# Side-chain replacements in a minibinder against a DUF3168 domain-containing protein

The starting design is an 81-residue minibinder that lays its first helix across several loops and the neighbouring strands of its target, a DUF3168 domain-containing protein. All structures and effects on binding described here are computed predictions, not measurements.

Target sequence: MTAEKIVYDHLVKSMSVPVSFERFSKDPERFIIIERVGGSITGHIEKASFAIQSYAESMFEACELNGLVREAMTDLIQSDLVSSVDLDSDYNWTDEETKKFRYQGIYDLVLFI

Starting design: SLLKYIKKNQKTARRFLNIVVKDFDEKIEEYGEEAAERLTREVAEDVKRLMPHMPPFVHEQLKKDIREEFRKKGYELFSLN

A model of the two together, with the target as the first chain:
Amino acid sequence: MTAEKIVYDHLVKSMSVPVSFERFSKDPERFIIIERVGGSITGHIEKASFAIQSYAESMFEACELNGLVREAMTDLIQSDLVSSVDLDSDYNWTDEETKKFRYQGIYDLVLFI
Amino acid sequence: SLLKYIKKNQKTARRFLNIVVKDFDEKIEEYGEEAAERLTREVAEDVKRLMPHMPPFVHEQLKKDIREEFRKKGYELFSLN
């Protein structure tokens, strides 16, 4: 909840496309999906891993959107609740069902709660 | 810039300290003074857990600041080195 809200609020503020934890009932042309994929809490320190998916109508557009996501996620370090943000990996993956290209970035965060 | 990096990490360390102090005060209110010895040990462990996630230049100041906060409350953080 706390880590999810921090990431969500930041991406909504930073990105010019829709951002959601869930797939849209009708997909926009370009959009971002956030998925919490792991983490732990010890004391007031939370380690949280997120998959951030960038969907678009072409590979170039998805790659471009993913680059903007990387910039936004790196900027999370400016929050005084965020101790670190590390991109573990990113890669492209066409979603055949929606016929949209997508990129996925896996980010590891260390936060205070 | 180097100045922004330093200031950001100092603010982050101060924010962590404020979170820990607030949590301690809430727990003392809930569990009473007899919990103080256990709770101060937990504070020291929380601070130690933070150190690897912060640049070394904030470590000594953070330890100093949190010891002072707890000393004002009448507690010593003996396990914090």

At one end of helix 1, Lys8 hydrogen bonds to the backbone of target Ile77, Ser79 and Val82. Arg15 forms a salt bridge with target Asp80 and lies against target Leu81, while Thr12 and Phe16 rest on target Phe112. Farther along, Ile19 meets target His44 and Ile113, and Asp23 hydrogen bonds to that same histidine. From helix 2, Arg49 reaches target Thr42 and Leu50 reaches target Phe112. In the following loop, His53 touches target Val110 and makes a backbone hydrogen bond to target Ser83.

Each trial modifies the current lead, the best design so far, and is compared with it. Residues belong to the binder unless marked as the target's.

## Trial 1: Thr12 to Asn and Asp23 to Thr

Replacing Thr12 with Asn and Asp23 with Thr gives a large predicted loss. The original residues touch target Phe112 and hydrogen bond to target His44, respectively. The variant has no reliable placement on the target, and the two effects cannot be separated.

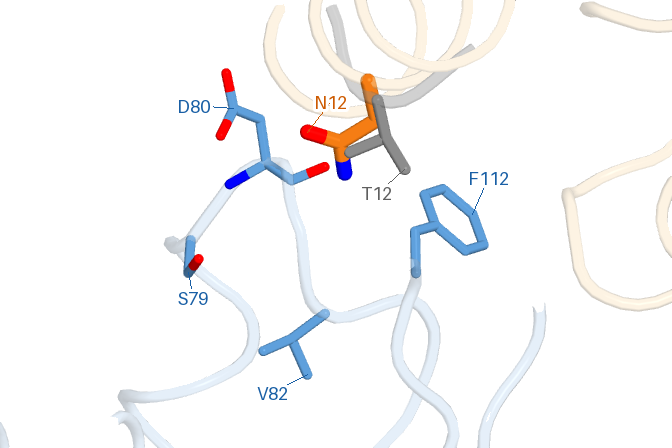
Thr12 to Asn, laid onto the earlier design's pose, with the old side chain gray, the new one orange and target Ser79, Asp80, Val82 and Phe112 blue. Throughout, dashed lines are the polar contacts of just the one model drawn; some don't hold up in repeat predictions, and the text doesn't count them.

## Trial 2: Thr12 to Ile and Arg15 to Glu

Together, Thr12 to Ile and Arg15 to Glu are predicted to destabilize the complex greatly. No dependable pose emerges. Glutamate would put a negative charge beside target Asp80, where a salt bridge was, though losing the hydroxyl at position 12 may also matter.

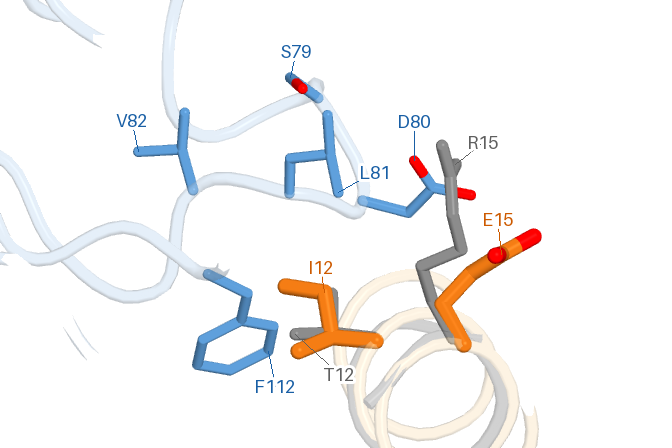
Thr12 to Ile and Arg15 to Glu, laid onto the earlier pose, with target Ser79, Asp80, Leu81, Val82 and Phe112.

## Trial 3: Arg15 to Asn

Arg15 to Asn is predicted to be very harmful, and the binder's position becomes uncertain. Short, neutral asparagine cannot replace this design's salt bridge to target Asp80, which plausibly contributes.

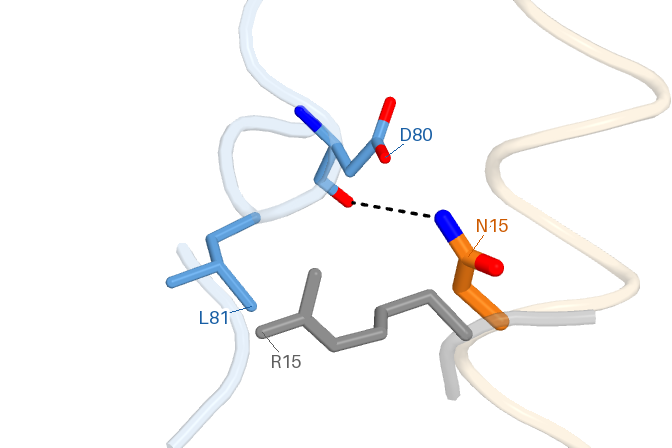
Arg15 to Asn beside target Asp80 and Leu81.

## Trial 4: Pro52 to Lys

Pro52 to Lys brings a predicted loss. The proline has no consistent target contact and the variant has no settled pose, so contacts offer no explanation. Proline's rigidity may help shape the loop that presents His53.

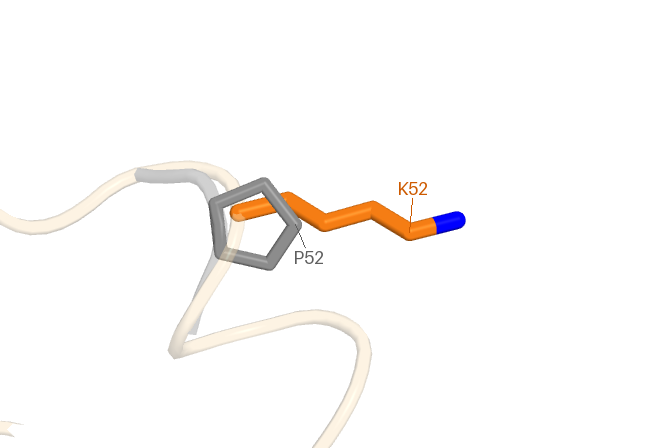
Pro52 to Lys, with no target residue near enough to draw.

## Trial 5: Ile19 to Leu

With Ile19 to Leu, the predicted loss is large. Isoleucine fits against target His44 and Ile113, whereas the leucine variant cannot be placed with confidence. The two side chains are equal in size, which suggests that where the chain branches matters here.

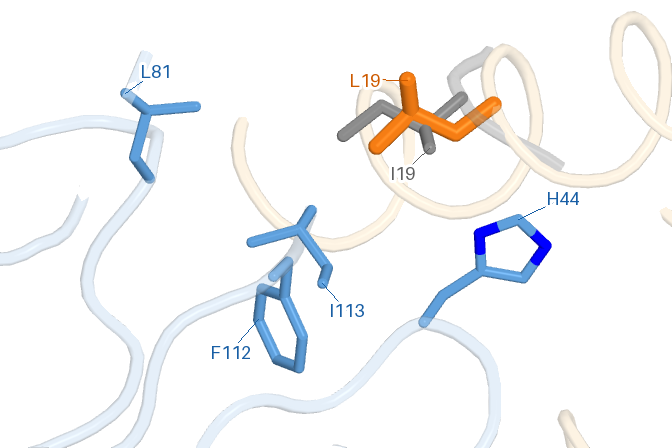
Ile19 to Leu among target His44, Leu81, Phe112 and Ile113.

## Trial 6: Lys11 to Arg

Lys11 to Arg is predicted to stabilize the complex, and the variant becomes the current lead. Lysine only grazes target Asp80, but arginine lies against it and forms a salt bridge, probably helped by its longer reach and broad guanidinium group. Arg15 gives up its own bridge to that aspartate. Meanwhile Thr12 gains a hydrogen bond to the backbone of target Asp80, and Ile19 gains contact with target Phe112.

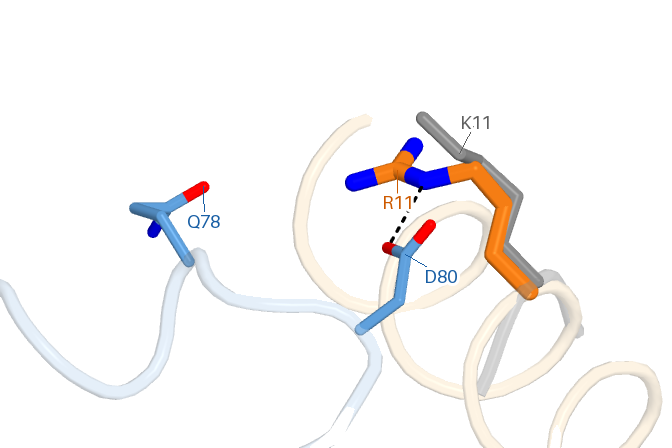
Lys11 to Arg near target Gln78 and Asp80.

## Trial 7: Phe16 to Asn

Phe16 to Asn is predicted to be harmful. Asparagine still touches target Phe112 and adds a hydrogen bond to target Ser83, but the surrounding contacts rearrange, with Thr12 leaving target Phe112 and Val20 reaching it. The new polar bond apparently does not make up for the lost aromatic surface.

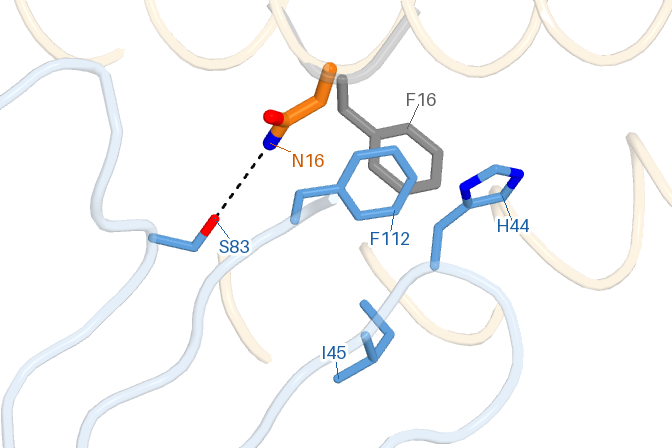
Phe16 to Asn with target His44, Ile45, Ser83 and Phe112.

## Trial 8: Lys8 to Thr and Val20 to Ile

Combining Lys8 to Thr with Val20 to Ile produces a large predicted loss and no trustworthy pose. Threonine is probably too short for lysine's bonds to the target backbone. Val20 only brushes target His44, but extra bulk there could also be a problem.

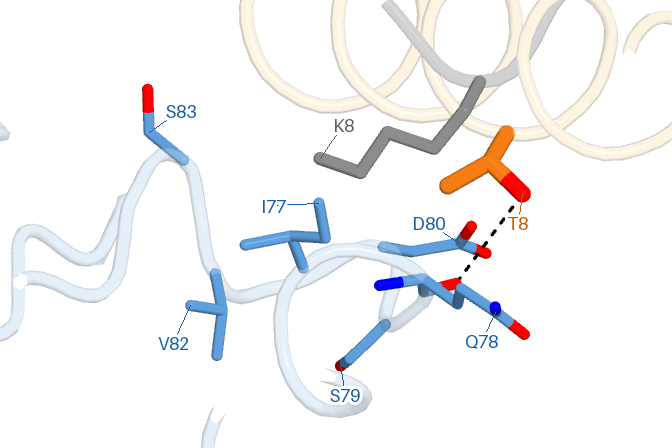
Lys8 to Thr with target Ile77, Gln78, Ser79, Asp80, Val82 and Ser83.

## Trial 9: Arg15 to Ala and Phe78 to Pro

Arg15 to Ala with Phe78 to Pro gives a predicted gain, and both replacements pass into the current lead. Alanine keeps only a faint touch on target Asp80 and Leu81, Leu50 loses contact with target Ile45, and binder position 78 has no persistent target contact before or after. These contacts do not explain the gain, and neither replacement can be credited alone. Arg15 may be dispensable now that Arg11 supplies the salt bridge, which it does not in trial 3.

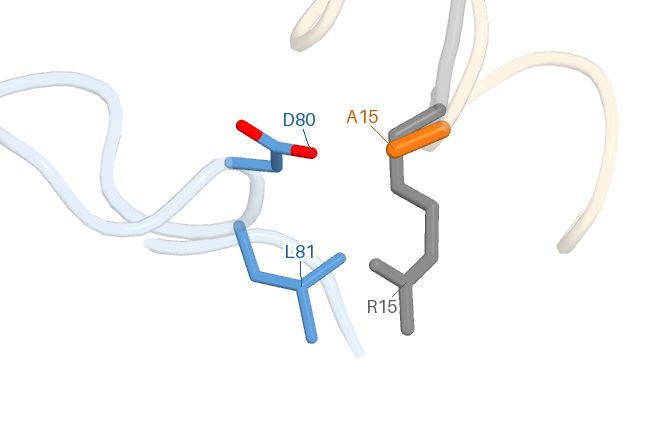
Arg15 to Ala beside target Asp80 and Leu81.

## Trial 10: Lys8 to Met and Asp23 to Ser

Lys8 to Met and Asp23 to Ser are jointly predicted to be very harmful, leaving the pose unresolved. Methionine approaches lysine's length but has no amino group to donate to backbone carbonyls. Serine may also fall short of target His44, so either could be responsible.

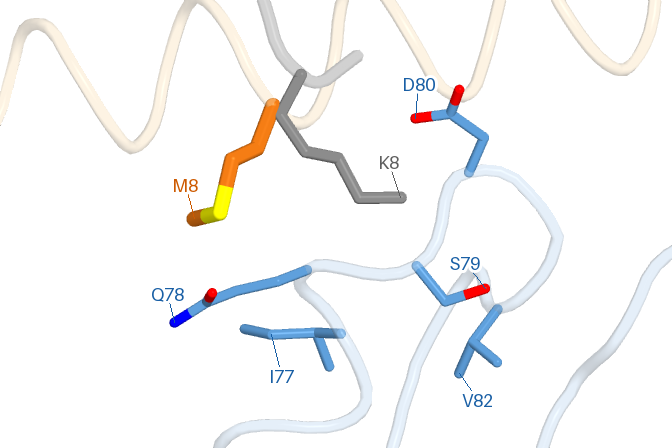
Lys8 to Met with target Ile77, Gln78, Ser79, Asp80 and Val82.

## Trial 11: Lys8 to Ile and Leu50 to Arg

Pairing Lys8 to Ile with Leu50 to Arg is predicted to destabilize the complex severely. Without a credible pose, we can only reason from chemistry: isoleucine cannot make lysine's hydrogen bonds, and arginine brings a bulky, charged group to where leucine meets target Phe112.

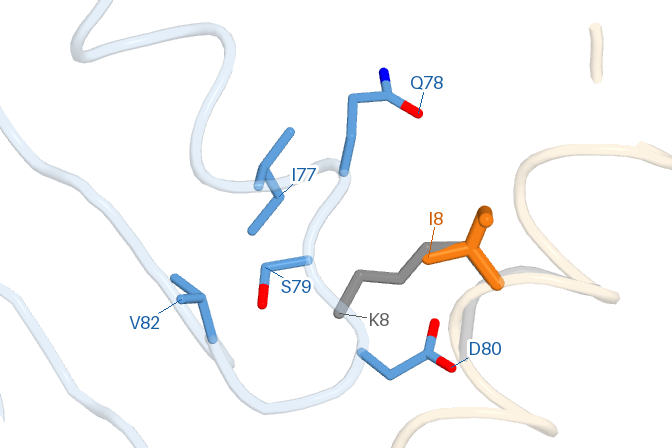
Lys8 to Ile, laid onto the earlier pose, with target Ile77, Gln78, Ser79, Asp80 and Val82.

## Trial 12: Ala15 to Asn

Ala15 to Asn results in a predicted loss. Where alanine hardly reaches target Asp80, asparagine rests against it and hydrogen bonds to its backbone. Thr12, however, loses both its hydrogen bond and its packing there, so the two side chains may compete for one site.

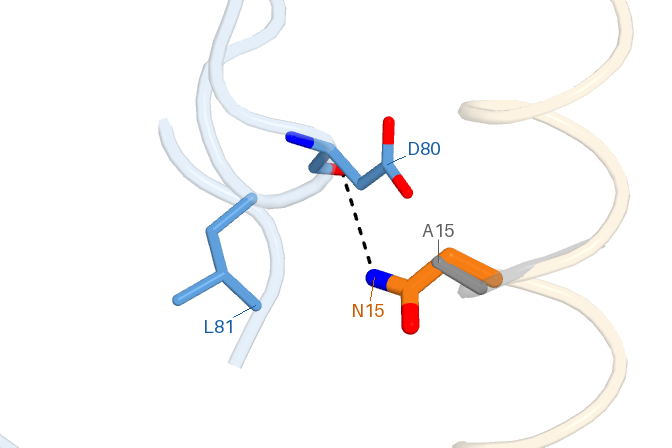
Ala15 to Asn next to target Asp80 and Leu81.

## Trial 13: Leu50 to Ala

Leu50 to Ala is predicted to be helpful and is carried into the current lead. Leucine's contact with target Phe112 disappears, and alanine merely skims target Ile45, so no added contact accounts for the result. Perhaps a small side chain lets its neighbours settle more comfortably on the target.

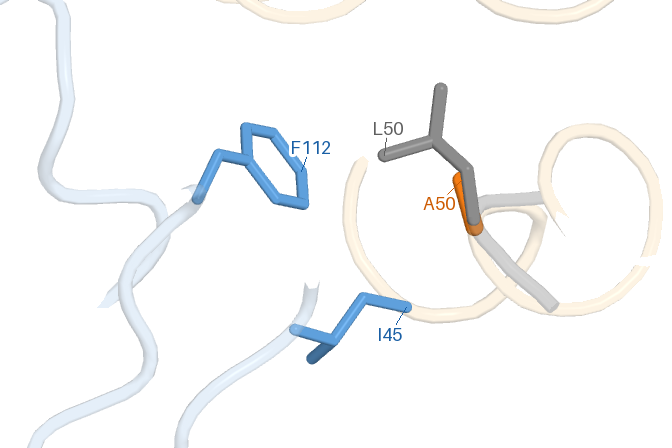
Leu50 to Ala with target Ile45 and Phe112.

## Trial 14: Phe16 to Trp

Changing Phe16 to Trp is predicted to destabilize the complex. Tryptophan stays on target Phe112 and extends to target His44, but Ile19 loses contact with target Phe112, and Lys8 no longer lies against target Ile77. The larger ring may disturb the seating of helix 1.

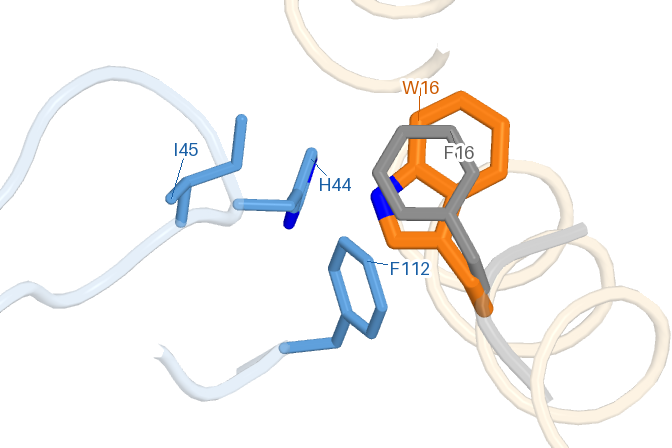
Phe16 to Trp with target His44, Ile45 and Phe112.

## Trial 15: Ala50 to Glu

Ala50 to Glu causes a large predicted loss. In place of alanine's light touch on target Ile45, glutamate contacts target Phe112 and hydrogen bonds to target Ser83, and Asp46 gains a bond to target His44. The cost of stripping water from a carboxylate beside a nonpolar ring probably outweighs these additions.

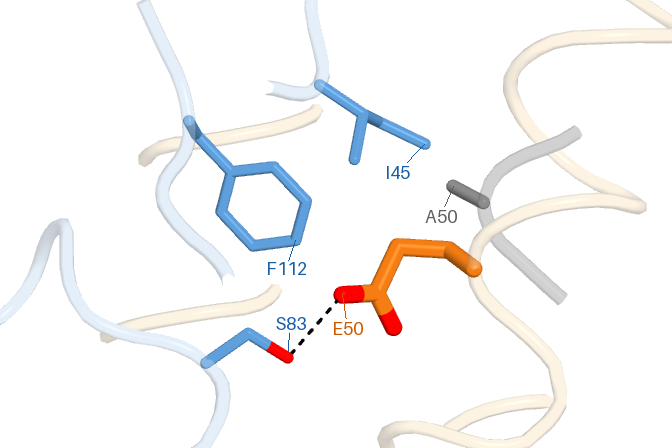
Ala50 to Glu with target Ile45, Ser83 and Phe112.

## Trial 16: Lys8 to Tyr and His53 to Thr

Lys8 to Tyr plus His53 to Thr is predicted to be very harmful. Tyrosine lies against target Ile77 and Gln78 but makes none of lysine's hydrogen bonds. Threonine keeps the contact with target Val110 and the backbone bond to target Ser83, even adding another bond to that serine, but loses histidine's contacts with target Ile45 and Phe112. Both positions give something up, and their shares are unknown.

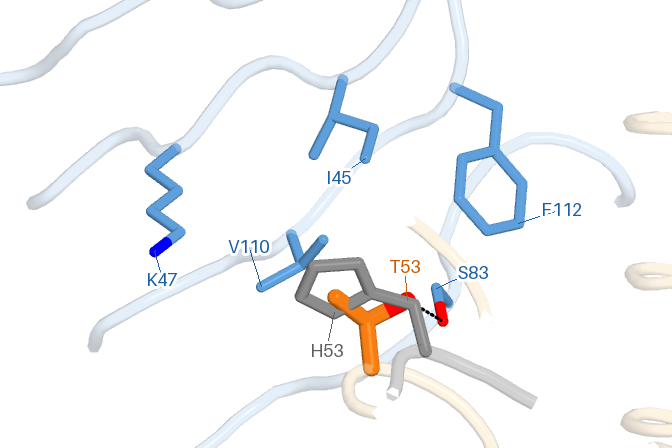
His53 to Thr with target Ile45, Lys47, Ser83, Val110 and Phe112.

## Trial 17: Ile19 to Thr

For Ile19 to Thr, the outcome is a predicted loss. Isoleucine's close fit against target His44, Phe112 and Ile113 dwindles to glancing contacts, and Asp23 loses its hydrogen bond to the histidine. Threonine keeps the branching but seems too small or too polar, despite some new packing elsewhere.

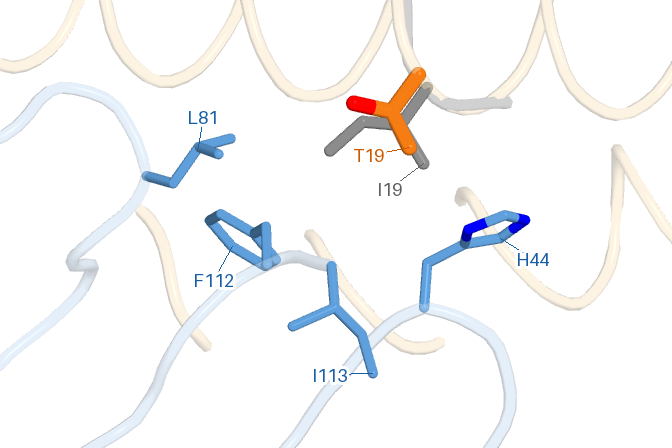
Ile19 to Thr among target His44, Leu81, Phe112 and Ile113.

## Trial 18: Arg49 to Pro and Ala50 to Glu

Arg49 to Pro together with Ala50 to Glu gives a large predicted loss. Arginine's contact with target Thr42 goes, neither new residue engages the target steadily, and His53 trades target Ile45 and Phe112 for target Ser84. Proline may distort helix 2, though glutamate alone already fares badly in trial 15.

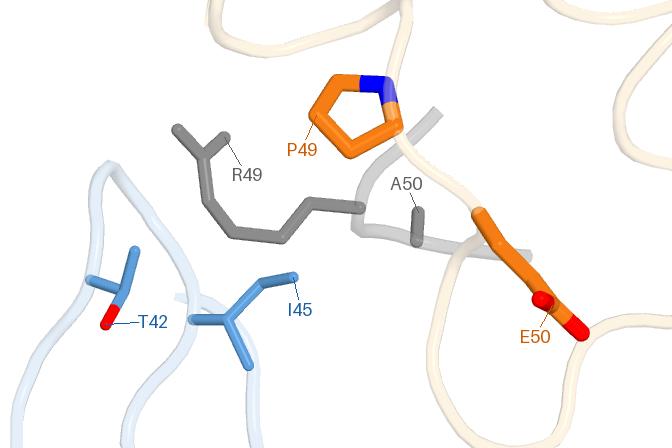
Arg49 to Pro and Ala50 to Glu with target Thr42 and Ile45.

## Trial 19: Thr12 to Ile and Asp46 to Lys

Thr12 to Ile and Asp46 to Lys are predicted to destabilize the complex strongly, and no clear pose results. Isoleucine lacks the hydroxyl to bond with the backbone of target Asp80. Asp46 has only marginal contact with target Gly43 and His44, but reversing its charge may contribute too.

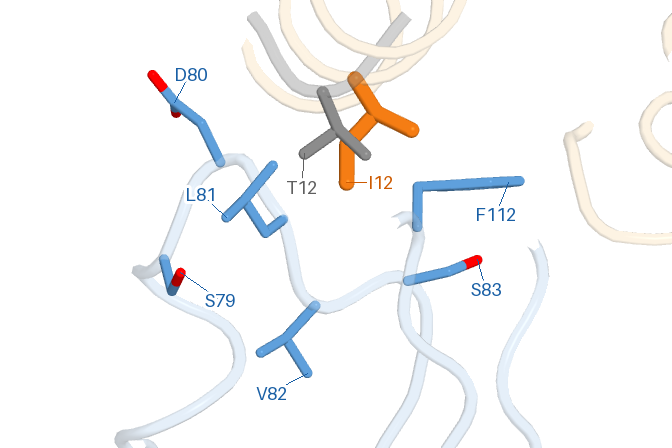
Thr12 to Ile, laid onto the earlier pose, with target Ser79, Asp80, Leu81, Val82, Ser83 and Phe112.

## The best design and what the target wants

The best design of the series comes from trial 13. It carries Lys11 to Arg, Arg15 to Ala, Leu50 to Ala and Phe78 to Pro, with a confidently modelled interface and a large predicted gain over the start.

Final design: SLLKYIKKNQRTARAFLNIVVKDFDEKIEEYGEEAAERLTREVAEDVKRAMPHMPPFVHEQLKKDIREEFRKKGYELPSLN

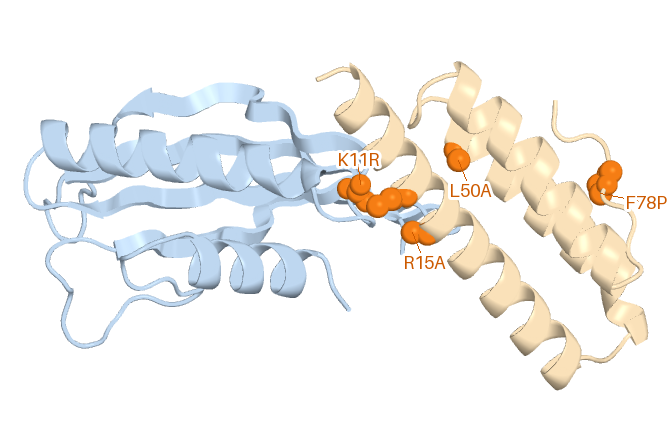
The whole final complex, with the target pale blue, the binder pale orange and side chains that differ from the start as orange spheres.

Along the target's stretch from Ile77 to Val82, the predictions favor well-placed polar groups: Lys8 and Thr12 bonding to the backbone, and Arg11 pairing with target Asp80. The evidence for Arg11 is direct. Every variant lacking Lys8 or Thr12 fares much worse, but each also carries a second replacement. With Arg11 present, alanine suffices at position 15 and does better than asparagine.

Around target Phe112 and His44, the predictions favor nonpolar side chains of a particular shape, with phenylalanine preferred to asparagine or tryptophan at position 16, and isoleucine to leucine or threonine at 19. Val20 and Asp23 also meet target His44, Arg49 rests on target Thr42, and His53 and Met54 help cover target Phe112, although none of these is tested alone. Position 50 does best as alanine, and position 52 prefers proline to lysine.

The predictions argue against charge at position 50, against reshaping the side chains at 16 and 19, and against taking a new hydrogen bond as proof of progress. Asn15, Asn16 and Glu50 each add one, and each brings a predicted loss.